The target was a bacterial helix-turn-helix domain protein: MTAPNEKDIRKKFGERLRYLRGIYKLSQEDLAHLCDLDRSYIGGVERGERNVSLLNIKKIADALSISPREFFDE

The starting binder was a nanobody, numbered here sequentially along its chain: QVQLVESGGGLVQAGGSLRLSCAASGRTSDLFLMGWFRQAQGKEREFVATIRLPDGYTYYTNSVKGRFTISRDDATNTVYLQMNSLKPEDTAIYYCAAGEPIPGRSPYDLSYYAYWGQGTQVTVSS

The site was a largely helical surface, with a nonpolar patch around the target's I23 and Y24 and charged residues such as R16, K25 and E70 nearby. The binder's F32, in CDR1, lay against that patch. CDR2 reached from the target's Y19 and I23 across to R69 and E70, while CDR3 met Y24 and the stretch from A63 to S65. All structures and changes in binding described here were computed, and none was checked by experiment.

The first round tried P103L in CDR3, where the proline rested against the target's Y24. The predicted affinity was about equal to that of the parent sequence, the best design at that point. Leucine made the same contact, apparently trading one nonpolar surface for another, and the change was not kept.

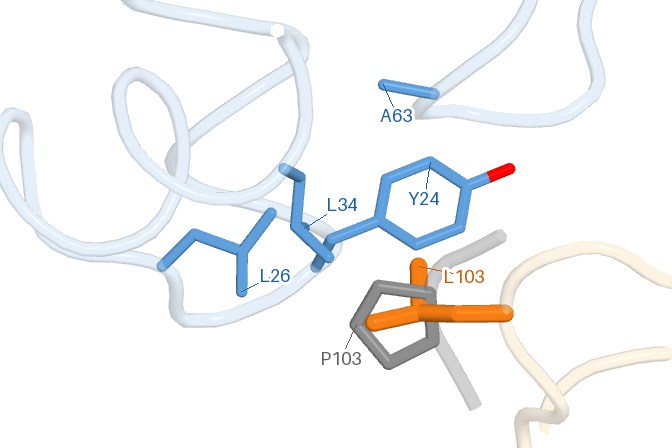
P103L beside the target's Y24, L26, L34 and A63, with the old side chain gray, the new one orange and target residues blue. Only one of the repeated predictions is pictured each time, with dashes for its possible hydrogen bonds; a bond that most other predictions lack is treated as absent in the text.

F32M replaced the CDR1 ring that lay across the target's I23 and Y24. Relative to the parent sequence, it left the modelled association essentially unchanged. Methionine reached both residues, although the binder's P103 lost touch with Y24. A flexible hydrophobic chain could seemingly stand in for the ring, without any advantage.

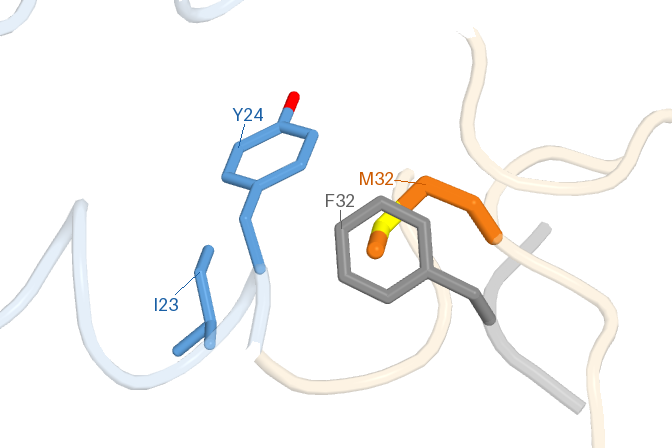
F32M with the target's I23 and Y24.

F32W put a larger ring at the same contact with I23 and Y24. This variant was predicted to be a poorer binder, and it could not be placed reliably on the target. Since methionine had been tolerated, the likely difficulty was fitting a broad, rigid indole into the space. F32 stayed.

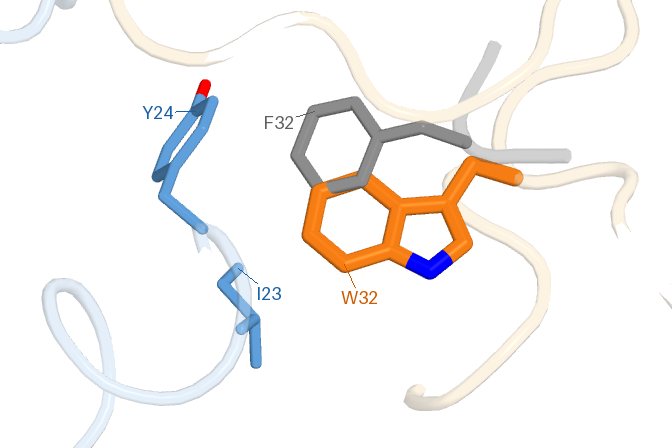
F32W with the target's I23 and Y24.

R52H altered a CDR2 arginine that leaned on the target's I23 and formed a salt bridge with E70, while lying close to the like-charged R16. Its computed affinity trailed that of the parent sequence. No dependable complex emerged, but histidine is shorter and mostly neutral, so losing the salt bridge plausibly cost more than was gained by easing repulsion from R16.

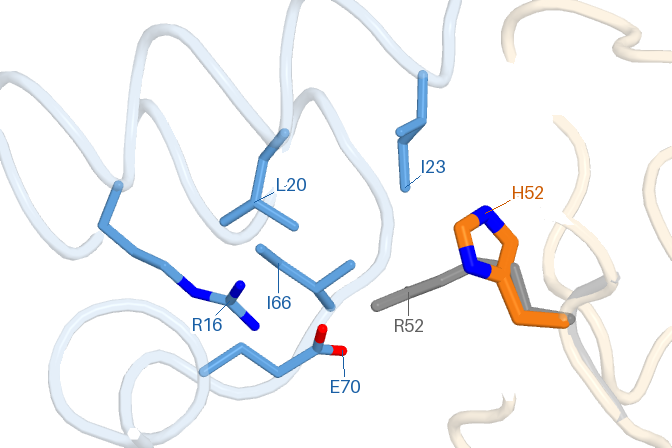
R52H laid onto the parent's pose, with the target's R16, L20, I23, I66 and E70.

P54R changed a CDR2 proline that sat against the target's I23. It weakened the predicted association and left the binding geometry uncertain. A long, charged side chain would be an awkward partner for isoleucine, and removing the proline may also have loosened the loop.

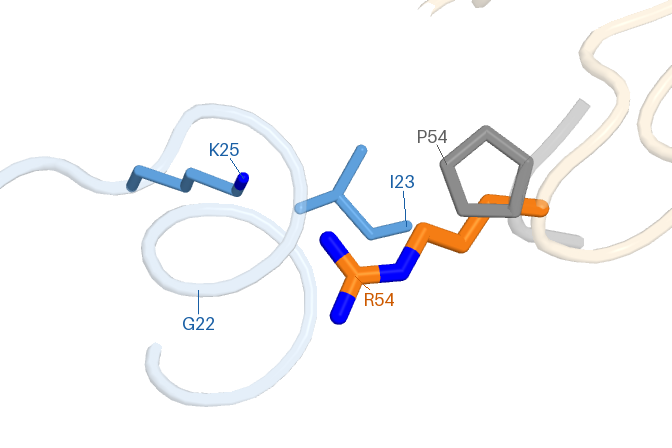
P54R near the target's G22, I23 and K25.

I102V shortened a CDR3 residue that had no consistent contact with the target. The variant was modelled as roughly equivalent to the parent sequence. Valine found no steady partner either, so the missing methyl group presumably mattered little, and isoleucine was retained.

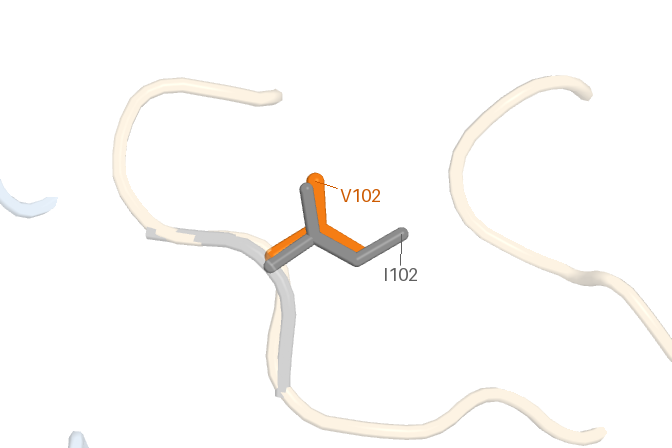
I102V, with no target residue close enough to be drawn.

P103A returned to the proline beside the target's Y24, this time with a smaller residue. The expected affinity was about level with the parent's. Alanine touched the target's L26 instead of Y24. Together with the leucine result, this suggested that the proline ring was not essential in this parent, though neither replacement was adopted.

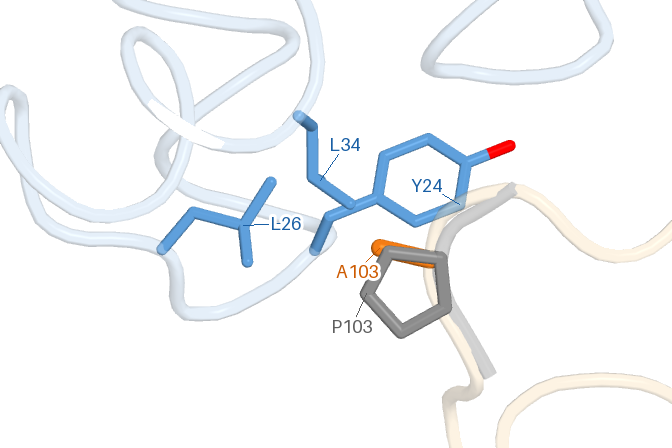
P103A with the target's Y24, L26 and L34.

G104N added a side chain to a CDR3 glycine whose backbone hydrogen-bonded to the target's S65 and to the backbone of A63. It made no appreciable difference to the computed association. Asparagine preserved those bonds and also lay against A63. The useful interactions here seemed to belong to the main chain, and glycine stayed.

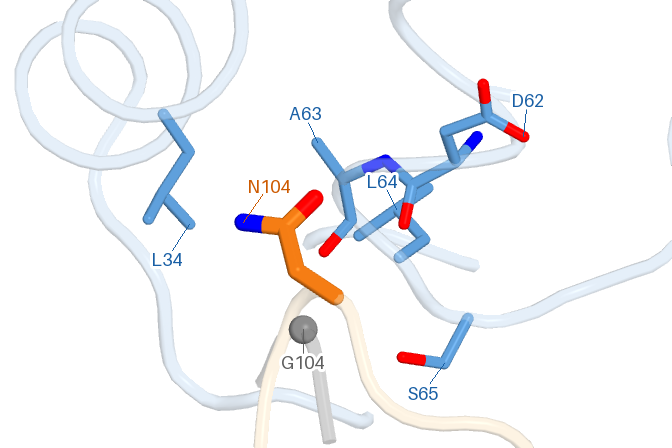
G104N with the target's L34 and D62 through S65.

P54L offered a hydrophobic replacement for the proline touching the target's I23. The variant behaved as a weaker binder in the prediction, with no well-defined placement. Leucine ought to suit an isoleucine neighbour, so charge alone could not explain both results at this position. Proline's compact shape or its restraint on the backbone was the more likely requirement.

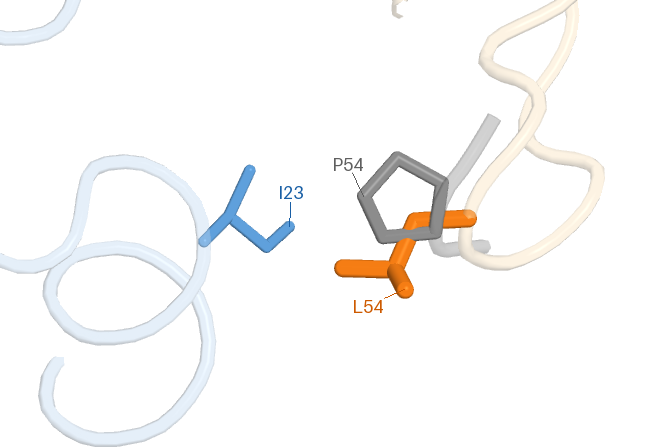
P54L beside the target's I23.

R52G removed the side chain that contacted the target's I23 and paired with E70. Predicted affinity fell below that of the parent sequence, and the model again failed to settle on a complex. Neither glycine nor histidine could offer arginine's long aliphatic stem and charged tip, which argued that this combination was worth its proximity to the target's R16.

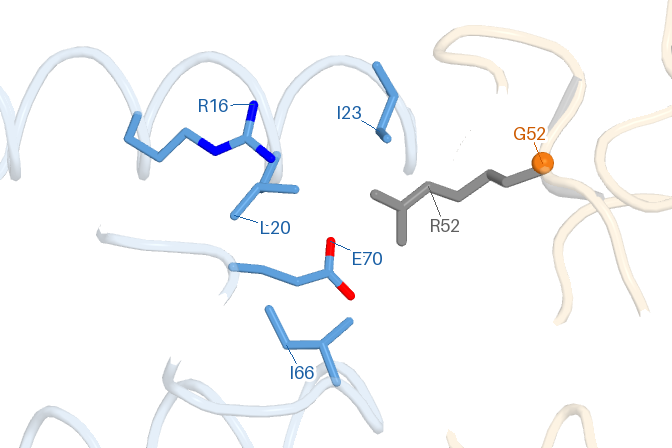
R52G laid onto the parent's pose, with the target's R16, L20, I23, I66 and E70.

G104S placed a small polar group on the glycine that bonded to the target's A63 and S65. The modelled association stayed about the same. Serine kept the main-chain bonds and added a hydrogen bond to the A63 backbone, while the binder's D55 lost its packing against Y19. An extra bond at an exposed site must compete with water, which may be why it brought no gain. The change was not kept.

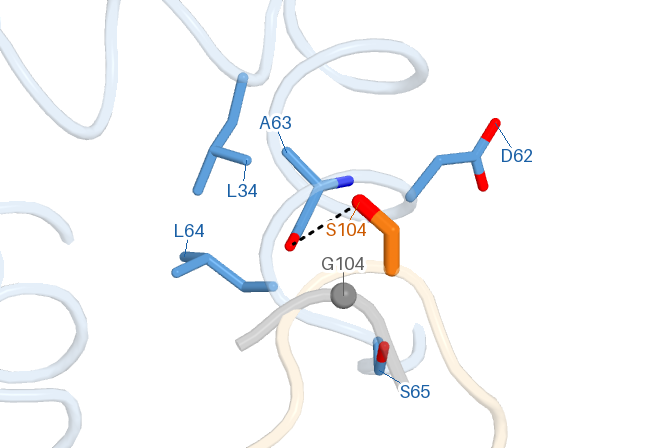
G104S with the target's L34 and D62 through S65.

D55Y replaced a CDR2 aspartate that both hydrogen-bonded to the target's Y19 and lay against it. The variant was predicted to bind less well, and its position on the target was unresolved. A bulky ring may have crowded this turn, or the loop may have needed the short acidic residue. Without a reliable structure, the two could not be separated.

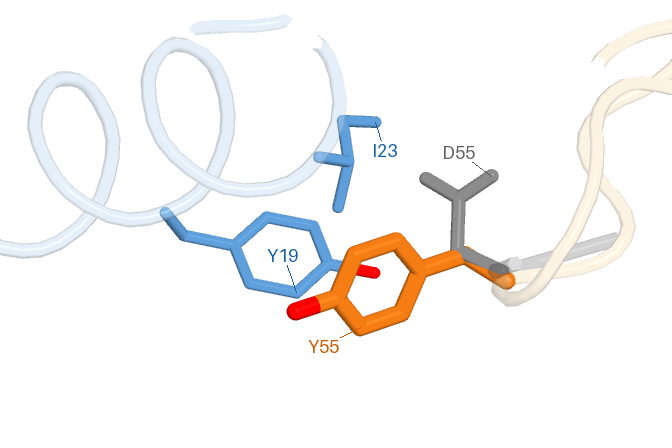
D55Y laid onto the parent's pose, with the target's Y19 and I23.

Y57H changed a CDR2 tyrosine that hydrogen-bonded to the target's R69 and rested on E70. Its predicted affinity exceeded that of the parent sequence. Histidine kept the E70 contact but not the bond to R69, and the binder's D55 lost its hydrogen bond to Y19. The contacts therefore did not explain the gain, although a smaller ring able to carry some positive charge might suit a glutamate neighbour. The Y57H variant became the parent sequence.

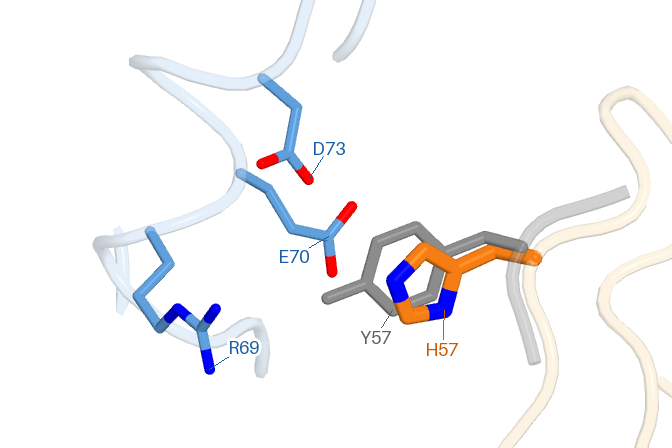
Y57H with the target's R69, E70 and D73.

P103M was tried in this new parent, where the proline touched the target's Y24, L26 and L34. It weakened the computed association. Methionine reached Y24 and L34 but lost L26, so a long, flexible chain may have fitted this hydrophobic cluster less neatly. The neutral leucine and alanine results came from the earlier parent, so the background could also have mattered. Proline was retained.

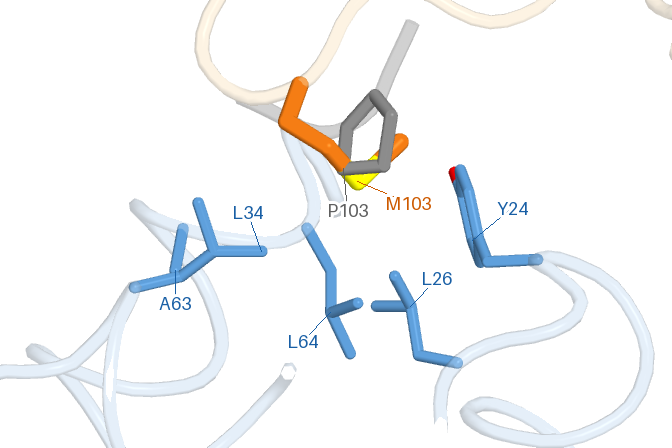
P103M with the target's Y24, L26, L34, A63 and L64.

Y59W enlarged a CDR2 residue that only grazed the target's E70. The variant was modelled as an improved binder. Tryptophan made equally marginal contact, and the differences appeared elsewhere: the binder's R52 gained a hydrogen bond to Y24, P103 lost contact with L34, and G104 lost its bond to S65. The benefit may have been indirect, through a small shift in how the loops sat. Y59W was carried forward alongside Y57H.

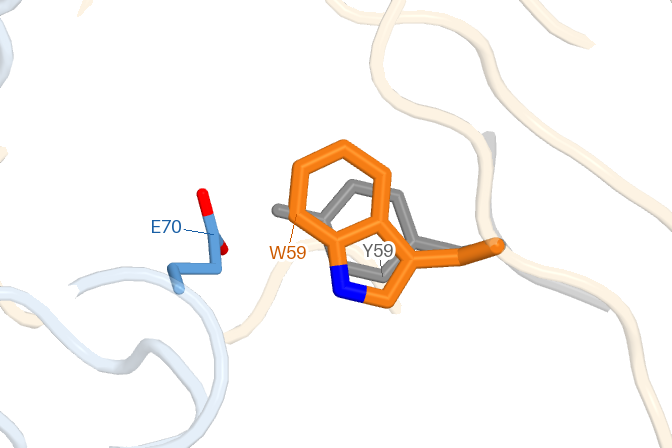
Y59W beside the target's E70.

S106Y put an aromatic ring on a CDR3 serine at the fringe of the target's S65. The expected affinity was lower than that of the parent sequence. Tyrosine did settle against S65, and the bond from the binder's G104 to S65 returned, so the contacts gave no clear reason for the loss. A small polar residue may simply offer a large ring little to bury itself against. Serine stayed.

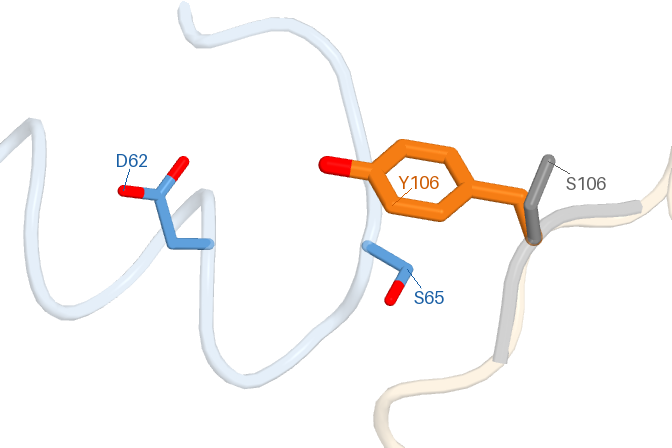
S106Y with the target's D62 and S65.

G104N was then tested again, now that the parent carried Y57H and Y59W and the glycine bonded only to the backbone of the target's A63. Relative to this parent, it weakened the predicted association. The A63 bond survived and the binder's P103 regained L34, but R52 lost its hydrogen bond to Y24. A side chain tolerated earlier may have disturbed the adjusted arrangement of the loops, and the change was dropped.

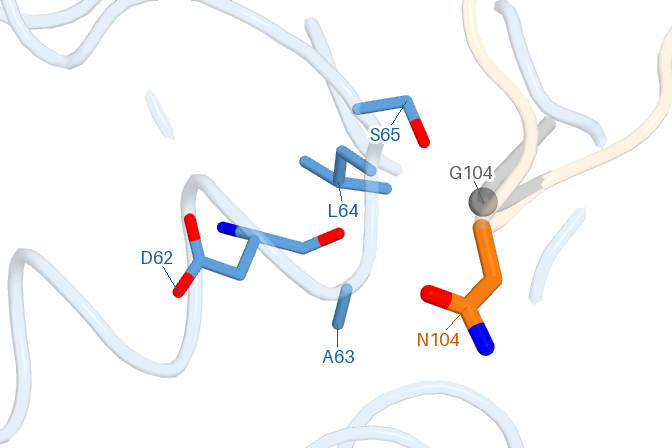
G104N in the later parent, with the target's D62 through S65.

P101L replaced a CDR3 proline that only brushed the target's K25. This variant was predicted to be a much stronger binder. Leucine lay against both Y24 and K25, probably extending the hydrophobic contact over the tyrosine ring and the lysine's aliphatic stem. Elsewhere, the binder's R52 came to rest on Y24, H57 gained a hydrogen bond to E70, and D55 moved from Y19 to I23. The binder's D30 lost a salt bridge with K25 and P54 left I23, so the gain came with a wider adjustment of the interface. The change was kept.

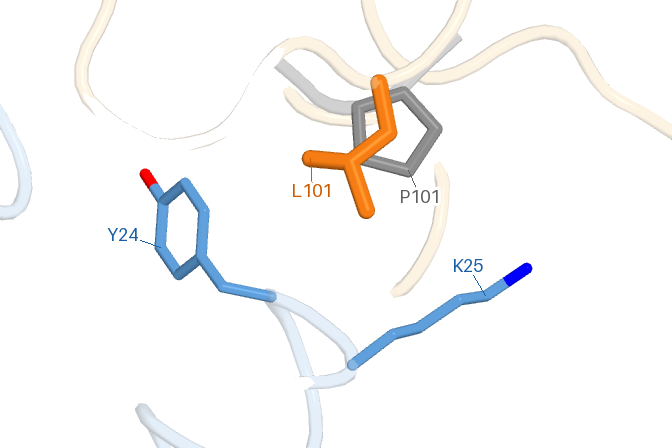
P101L with the target's Y24 and K25.

The best design overall combined Y57H, Y59W and P101L. It had a confidently modelled interface and was predicted to bind far better than the starting nanobody.

Its sequence was: QVQLVESGGGLVQAGGSLRLSCAASGRTSDLFLMGWFRQAQGKEREFVATIRLPDGHTWYTNSVKGRFTISRDDATNTVYLQMNSLKPEDTAIYYCAAGELIPGRSPYDLSYYAYWGQGTQVTVSS

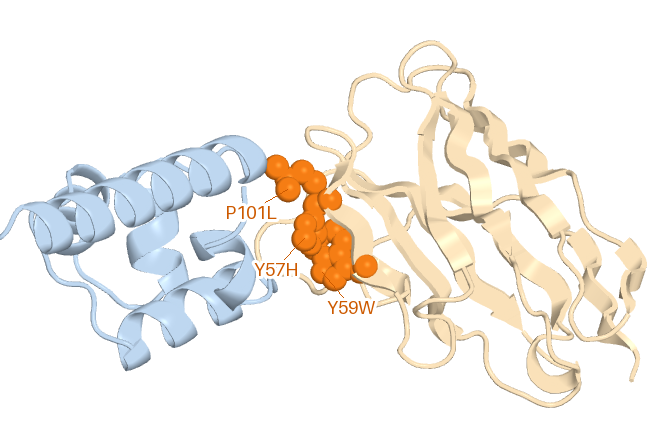
The final complex, with the target pale blue, the binder pale orange and the side chains changed from the start as orange spheres.

The predictions favored, above all, well-fitted hydrophobic cover for the target's I23, Y24 and neighbouring residues. In the final model, the binder's F32 lay across I23 and Y24, L101 covered Y24 and K25, and P103 met L26. Position 32 accepted phenylalanine or methionine, while leucine at 101 gave the largest predicted gain. On the polar side, the models favored arginine at 52, which spanned I23 and Y24, hydrogen-bonded to Y24 and formed a salt bridge with E70. Histidine at 57 also engaged E70, and tryptophan at 59 was preferred despite little direct contact. Glycine at 104 was sufficient for main-chain hydrogen bonding, to S65 in the final model, though its partner varied between A63 and S65.

The predictions also favored keeping P54 and D55, even though the proline ended away from I23 and the aspartate ended near the like-charged E70. They argued against shortening R52, against larger rings at 32, 55 and 106 and, in the later parents, against methionine at 103 and asparagine at 104. Added contacts around the target's A63 and S65 brought no predicted benefit, whereas the favorable changes all lay near Y24 and K25 or beside E70.